Client: The target is a DUF6752 domain-containing protein from Propionibacteriales.

Target sequence: MRNPLRRTDARIARLEAEVAELMGSVEENRRLNERLSDVLDVVTELLVPAVDRDDARLQSALESLQAARKRAT

Starting binder: MSREEIIREILKMGKEAIELIEKIPPDNPQGENIKRLKKVLSIMMDKIPNAENISDEDLRKLISVLREILPLLREILKREAQ

Co-folded model of the target and the binder:
Amino acid sequence: MRNPLRRTDARIARLEAEVAELMGSVEENRRLNERLSDVLDVVTELLVPAVDRDDARLQSALESLQAARKRAT
Amino acid sequence: MSREEIIREILKMGKEAIELIEKIPPDNPQGENIKRLKKVLSIMMDKIPNAENISDEDLRKLISVLREILPLLREILKREAQ
Repeated sequence: MRNPLRRTDARIARLEAEVAELMGSVEENRRLNERLSDVLDVVTELLVPAVDRDDARLQSALESLQAARKRAT
Repeated sequence: MSREEIIREILKMGKEAIELIEKIPPDNPQGENIKRLKKVLSIMMDKIPNAENISDEDLRKLISVLREILPLLREILKREAQ
């Protein structure tokens, strides 16, 4: 006859493993986003001198990207 | 590398990066930063060929960051395939 407490322990262990797997996936997504944000910052800063001040459309696009990365980090 | 060769390499890597980005599903967890990266790289592709006011040093930094971008995009695609 199976002990009911052992079946509950097995279900808890399975749920704990699933939570750990999900937490690992969340941390990997956070790490990838942080790396993307870092490379975005570098490319954006290097392109500022290439954008002509008279090119208001590109200036607005760069300013929008710089503001958005501040929110995303 | 001459300045012309540096620019040519930047454009080659930028084109490759944009092609990789286009393979990433739009609902990817990194999707907002991927959209921003595509926009920035598109500006780069447009402006770098005639950029007279970027130093050779900064062009080399651009190559260095592109060399980090390509493996990062490939890693994201690999996770999507799993």

Consultant: All structures and binding outcomes here come from computational prediction, and none is measured in an experiment.

Client: The first trial swaps the binder's L37->Y/I69->T/R79->E. How does it fare?

Consultant: It is computed to be strongly unfavorable. Binder L37 rests against target L40, and tyrosine spreads onto L36, V39 and V43 too, but threonine at 69 only grazes target V39. Glutamate at 79 gives up a hydrogen bond to target N29 and puts negative charge beside target E28, which probably adds to the cost. The starting design remains the current lead.

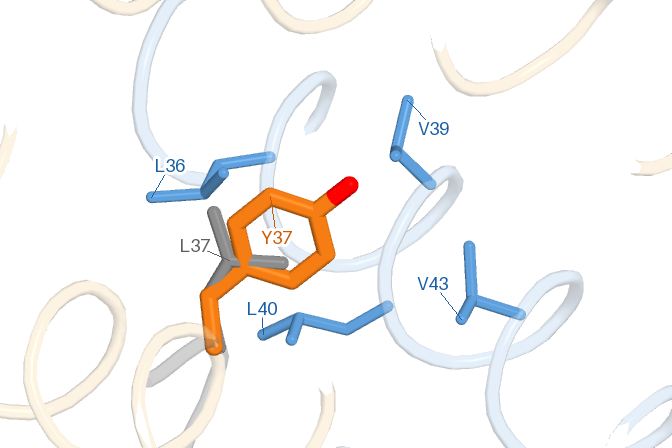
L37->Y, with the old side chain gray, the new one orange, and target L36, V39, L40 and V43 blue. Each close-up shows one of several predicted models, with close polar atoms joined by dashes; the text counts only contacts that most of the models share.

Client: What about A51->E/V65->A/L72->F?

Consultant: The calculation strongly disfavors it and cannot place the binder reliably. In the current lead, binder A51 just brushes target A50, V65 covers target V39, V42 and V43, and L72 meets target R35 and L36. Shrinking 65 may leave a gap and enlarging 72 may cause crowding, but the effects cannot be separated.

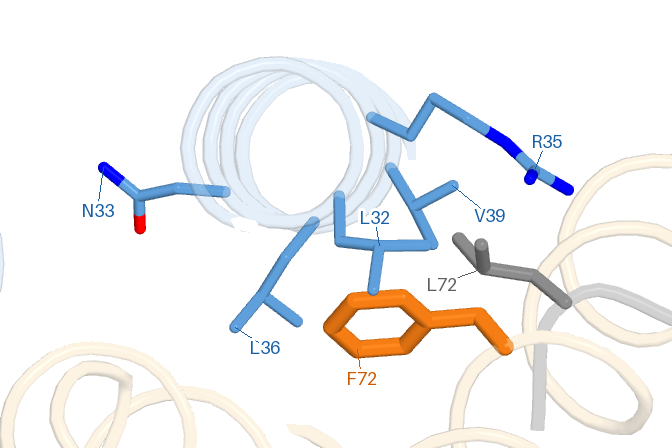
L72->F near target L32, R35, L36 and V39.

Client: And L37->Y/K39->R/E68->D?

Consultant: This is also strongly disfavored, with no dependable bound structure. The lysine and glutamate swaps keep their charges, at positions that touch target L65 and graze target V39, respectively. The tyrosine recurs from the first trial, so its bulk near target L40 is a suspect.

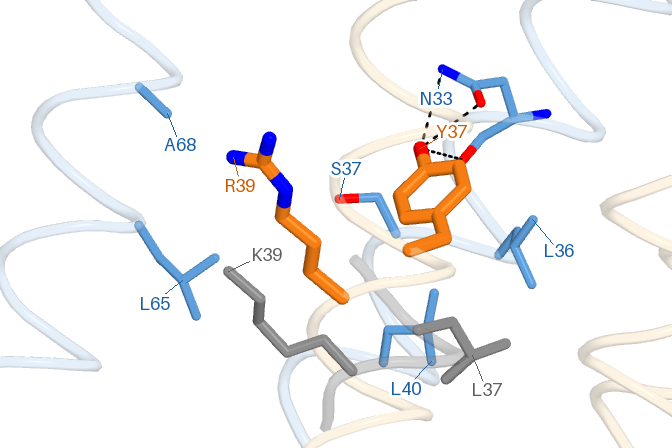
L37->Y/K39->R near target L36, L40, L65 and A68.

Client: What does R36->I/V40->Q/I43->L do?

Consultant: It is computed to be highly unfavorable. Isoleucine at 36 keeps the arginine's neighbors, and glutamine at 40 adds hydrogen bonds to target T44 and the backbone of target L40. However, position 43 loosens from target L58 and L62, while binder L62 and V65 both lose target V43. The longer glutamine may be wedging the hydrophobic surfaces apart.

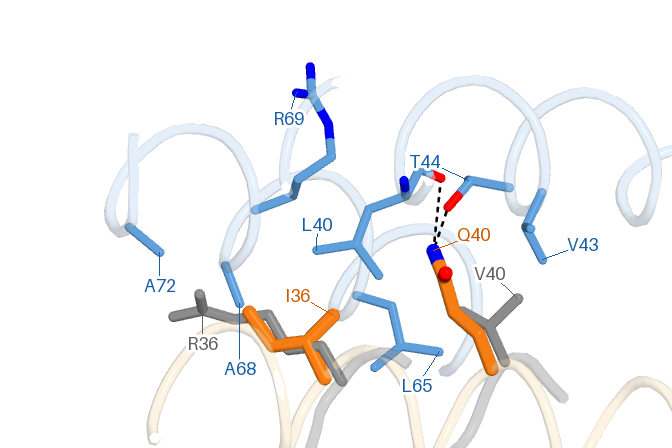
R36->I/V40->Q near target L40, V43, T44, L65 and A68.

Client: How about E32->K/I54->L/R79->L?

Consultant: The calculation is about neutral, so the current lead stays. Binder position 32 has no lasting target contact with either charge, and leucine at 54 adds target P49 to its contact with A50. Leucine at 79 still touches target E28 but loses L32 and the hydrogen bond to N29, suggesting that bond is dispensable.

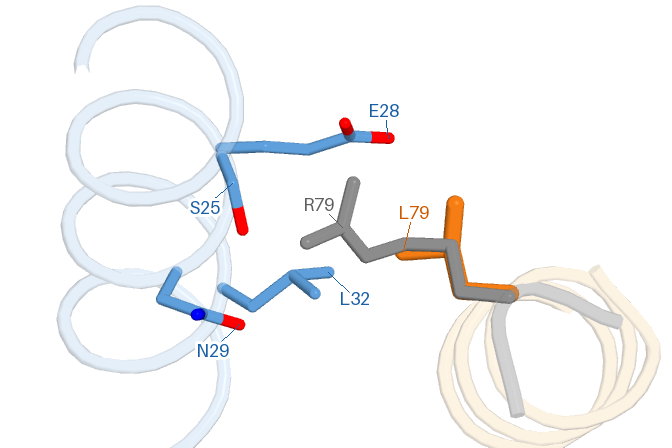
R79->L beside target S25, E28, N29 and L32.

Client: What happens with N33->H/I48->M/I54->E?

Consultant: The combination is disfavored by the calculation. Binder N33 hydrogen-bonds to both the side chain and backbone of target N33, whereas histidine keeps contact but makes neither bond. Methionine at 48 also eases away from target L47. A new hydrogen bond from glutamate at 54 to the backbone of target A50 apparently does not compensate.

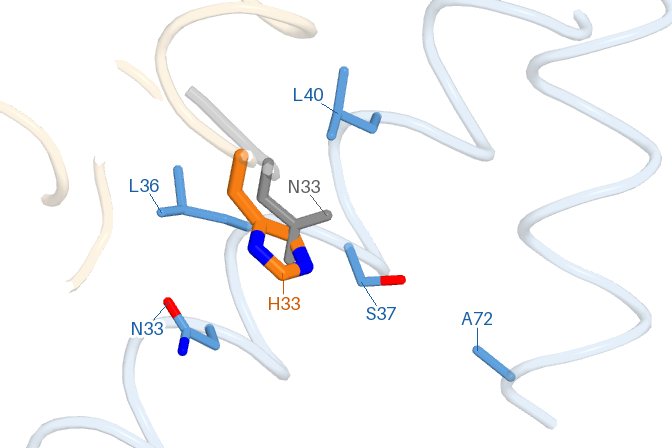
N33->H near target N33, L36, S37 and L40.

Client: And I69->P/R79->E?

Consultant: That pair is computed to be very unfavorable, and the binder's placement becomes uncertain. Binder I69 contacts target V39 from within the third helix, which proline would likely distort. Glutamate at 79 could again be repelled by target E28.

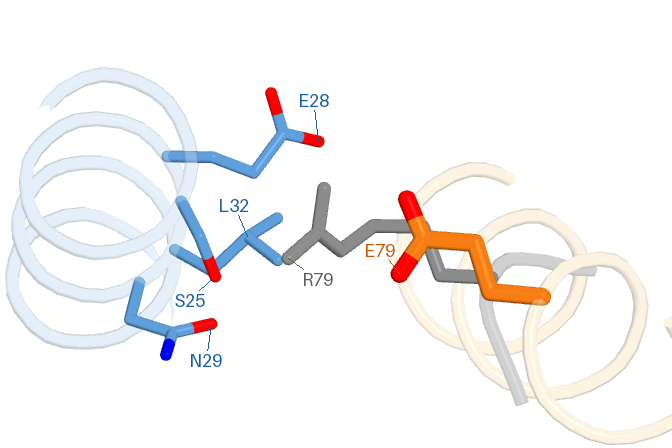
R79->E beside target S25, E28, N29 and L32.

Client: What comes of L37->D/K47->L?

Consultant: The calculation disfavors it heavily. The binder shifts, and aspartate at 37 lies against target L36 instead of L40, a poor setting for a charge. Leucine at 47 trades the lysine's salt bridge with target D55 for contact with target L47. Binder Q30 also loses its hydrogen bond to the backbone of target N29.

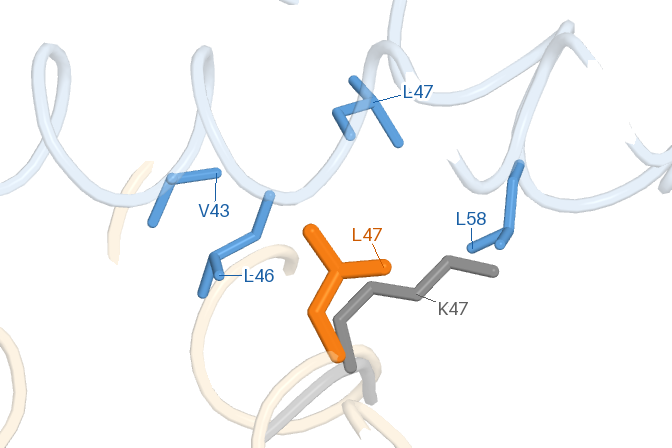
K47->L near target V43, L46, L47 and L58, with the old binder overlaid on the new pose.

Client: How does K39->R/I43->L/E75->Y compare?

Consultant: It is computed to make little difference and is not kept. Position 39 lets go of target L65, and 43 keeps target L58 but loses L62. Tyrosine at 75 gives up salt bridges to target R31 and R35, but replaces a like-charge encounter with target E28 by a hydrogen bond. K39->R and I43->L thus look tolerable, pointing suspicion toward their partners in earlier trials.

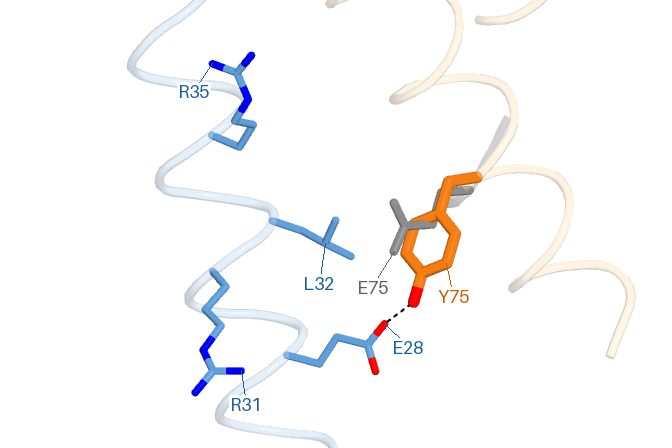
E75->Y among target E28, R31, L32 and R35.

Client: What about E68->R/L72->W?

Consultant: These are strongly disfavored, and no trustworthy complex emerges. Binder E68 only skims target V39, while L72 sits against target R35 and L36. Tryptophan may be too big there, echoing phenylalanine, though arginine at 68 could also be repelled by target R35.

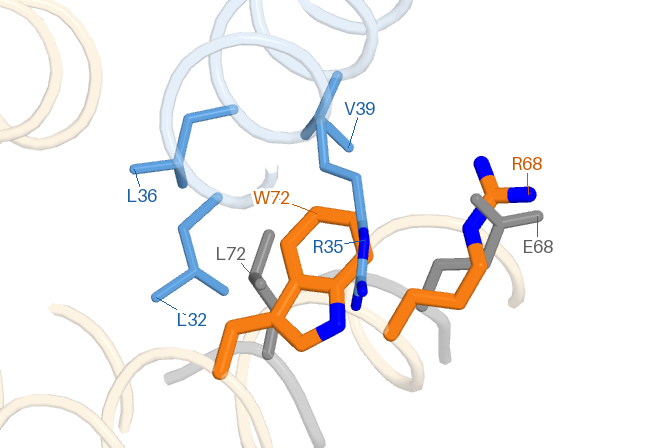
E68->R/L72->W near target L32, R35, L36 and V39.

Client: And V40->A/D46->E/E75->Q?

Consultant: This set is computed to be favorable and becomes the current lead. Valine at 40 presses against target L40 and V43, whereas alanine touches them lightly and may let the helices settle together. Glutamate at 46 just reaches target R57 and L58. Glutamine at 75 drops the salt bridges to target R31 and R35 and hydrogen-bonds to target E28, which also gains a salt bridge with binder R79. Tyrosine makes a similar trade without a net gain, so removing that charge may not be the whole explanation.

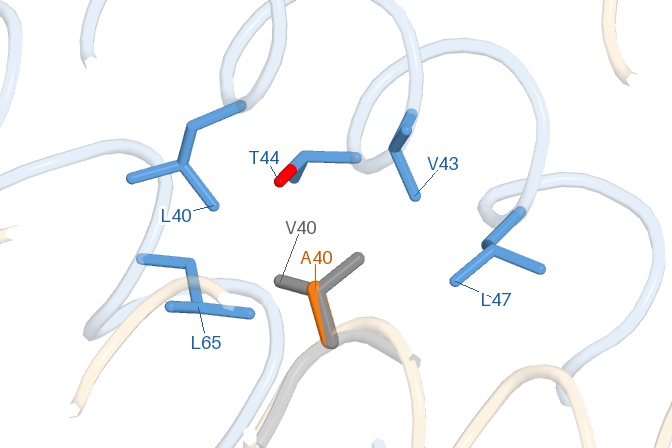
V40->A facing target L40, V43, T44, L47 and L65.

Client: From there, what does I43->F/L72->A do?

Consultant: The calculation strongly disfavors it, leaving the binding arrangement unresolved. In the current lead, binder I43 contacts target L47, where a ring may not fit. Alanine at 72 would probably leave target R35 and L36 poorly covered. Either swap could be responsible.

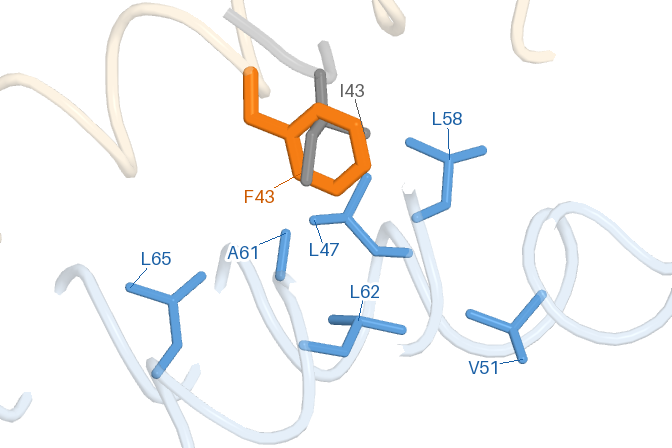
I43->F near target L47, L58, A61, L62 and L65.

Client: How about K39->I/K47->A?

Consultant: The pair is favored by the calculation and joins the current lead. Before the swaps, binder K39 lies against target A61 and L65, and K47 against target L58, with no salt bridge. Isoleucine keeps L65 and alanine meets target V51. Binder I43 gains target A61, E46 gains L58 and A51 gains A50, though N53 loses P49. Removing two long, charged side chains plausibly suits this greasy surface.

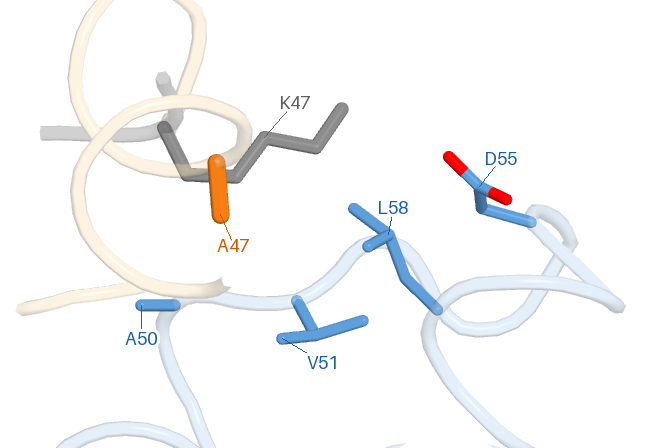
K47->A near target A50, V51, D55 and L58.

Client: And P25->S/G31->M/K78->R?

Consultant: The computed outcome is essentially unchanged, so these are not carried forward. None of the three binder positions holds a consistent target contact before or after, which probably explains the indifference.

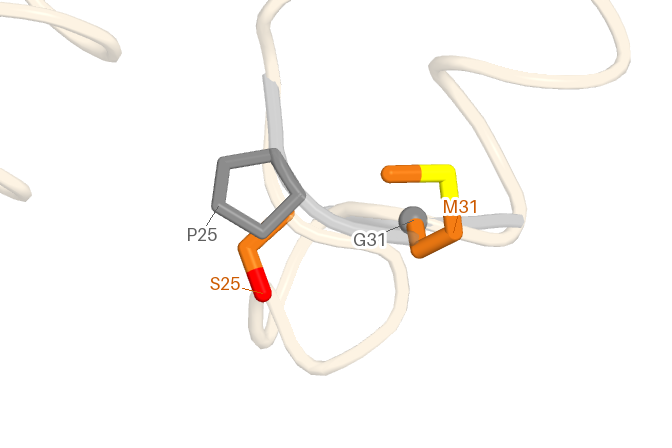
P25->S/G31->M, with no target residue close enough to draw.

Client: What is the result of P29->K/I48->W/V65->I?

Consultant: It is computed to be unfavorable. Lysine at 29 loosens the proline's contact with target N29, and isoleucine at 65 keeps target V39, V42 and V43. Tryptophan at 48 loses a light touch on target A50, while binder A51 and I54 lose target A50 and P49, respectively. The ring may disturb that loop, though no swap is isolated.

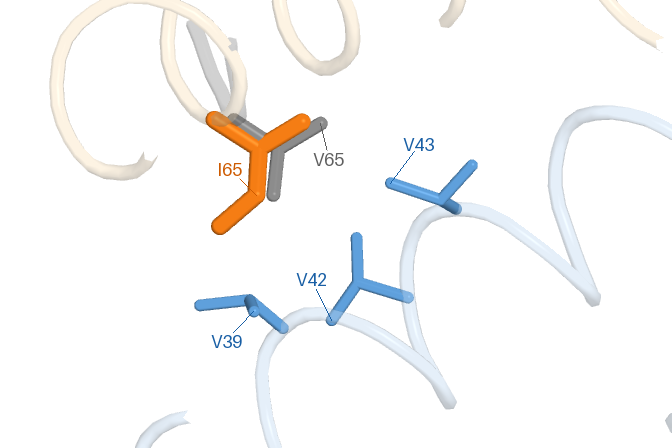
V65->I against target V39, V42 and V43.

Client: What about E32->G/L72->I?

Consultant: The calculation finds it about level with the current lead, which stays. Binder position 32 still makes no regular target contact. Isoleucine at 72 keeps target R35 and L36 and adds V39, so a similarly sized aliphatic side chain seems acceptable.

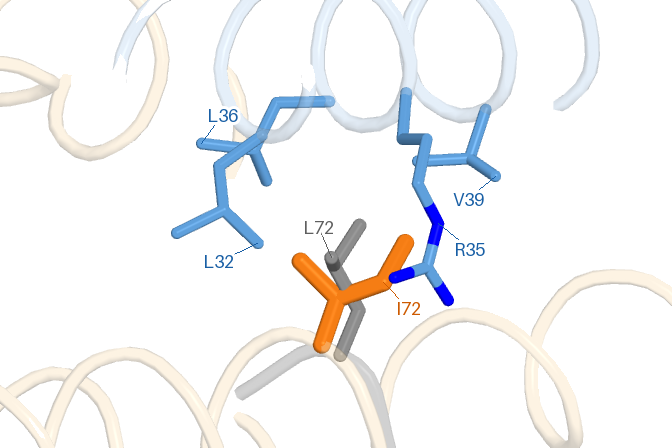
L72->I near target L32, R35, L36 and V39.

Client: And L37->A/L72->I?

Consultant: This is computed to be roughly neutral and is not adopted. Alanine at 37 still meets target L40, and 72 keeps target R35 and L36. Binder R36 gains a hydrogen bond to target S37 and a salt bridge with D41, while binder N33 loses its bond to the target backbone. Position 37 appears to tolerate shrinking better than a ring or a charge.

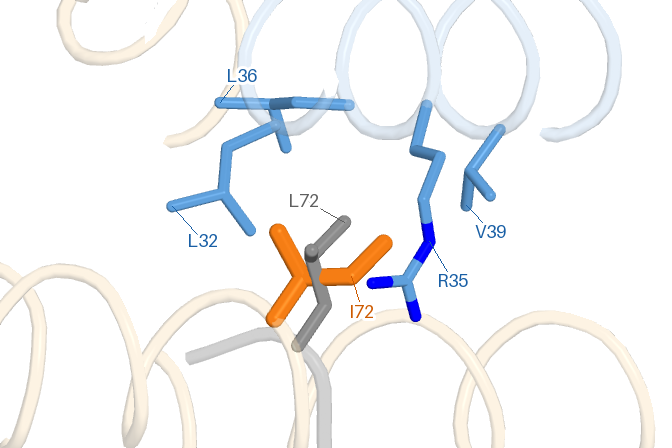
L72->I beside target R35, L36 and V39.

Client: Which design is best overall?

Consultant: The one carrying K39->I/V40->A/D46->E/K47->A/E75->Q. The calculation favors it strongly over the start and is confident about its interface.

Best design: MSREEIIREILKMGKEAIELIEKIPPDNPQGENIKRLKIALSIMMEAIPNAENISDEDLRKLISVLREILPLLRQILKREAQ

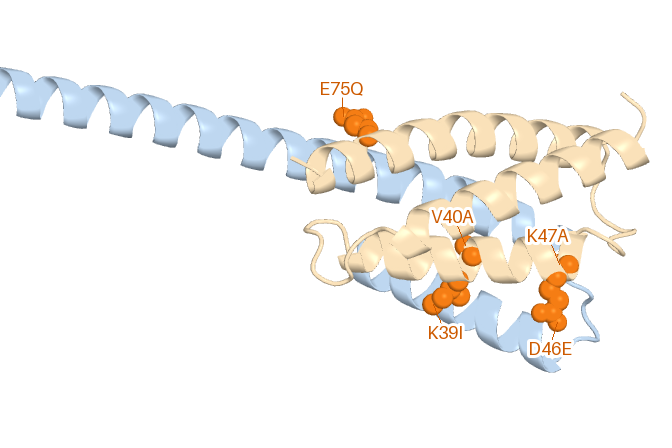
The final complex, with the target pale blue, the binder pale orange and the side chains that differ from the start as orange spheres.

Client: So what does this target want from a binder?

Consultant: The predictions favor aliphatic side chains of modest size along its hydrophobic helical faces. Binder L37, V65, I69, L72 and I76 cover target L32, L36, V39, L40, V42 and V43. Binder I39, I43 and M44 cover target L47, L58, A61 and L65, while binder L62 meets target L46. The best design has small residues at 40 and 47 and no lysine at 39.

Around that core, they favor polar partners: binder Q30 and N33 hydrogen-bonding to target N29 and N33, uncharged Q75 at target L32, and E46 paired with target R57.

The calculation disfavors designs with aromatic rings at binder 37, 43, 48 or 72, aspartate at 37, glutamine at 40, alanine at 65 or 72, proline at 69, or glutamate at 79 beside target E28. Because every trial combines swaps, each of these preferences is an inference.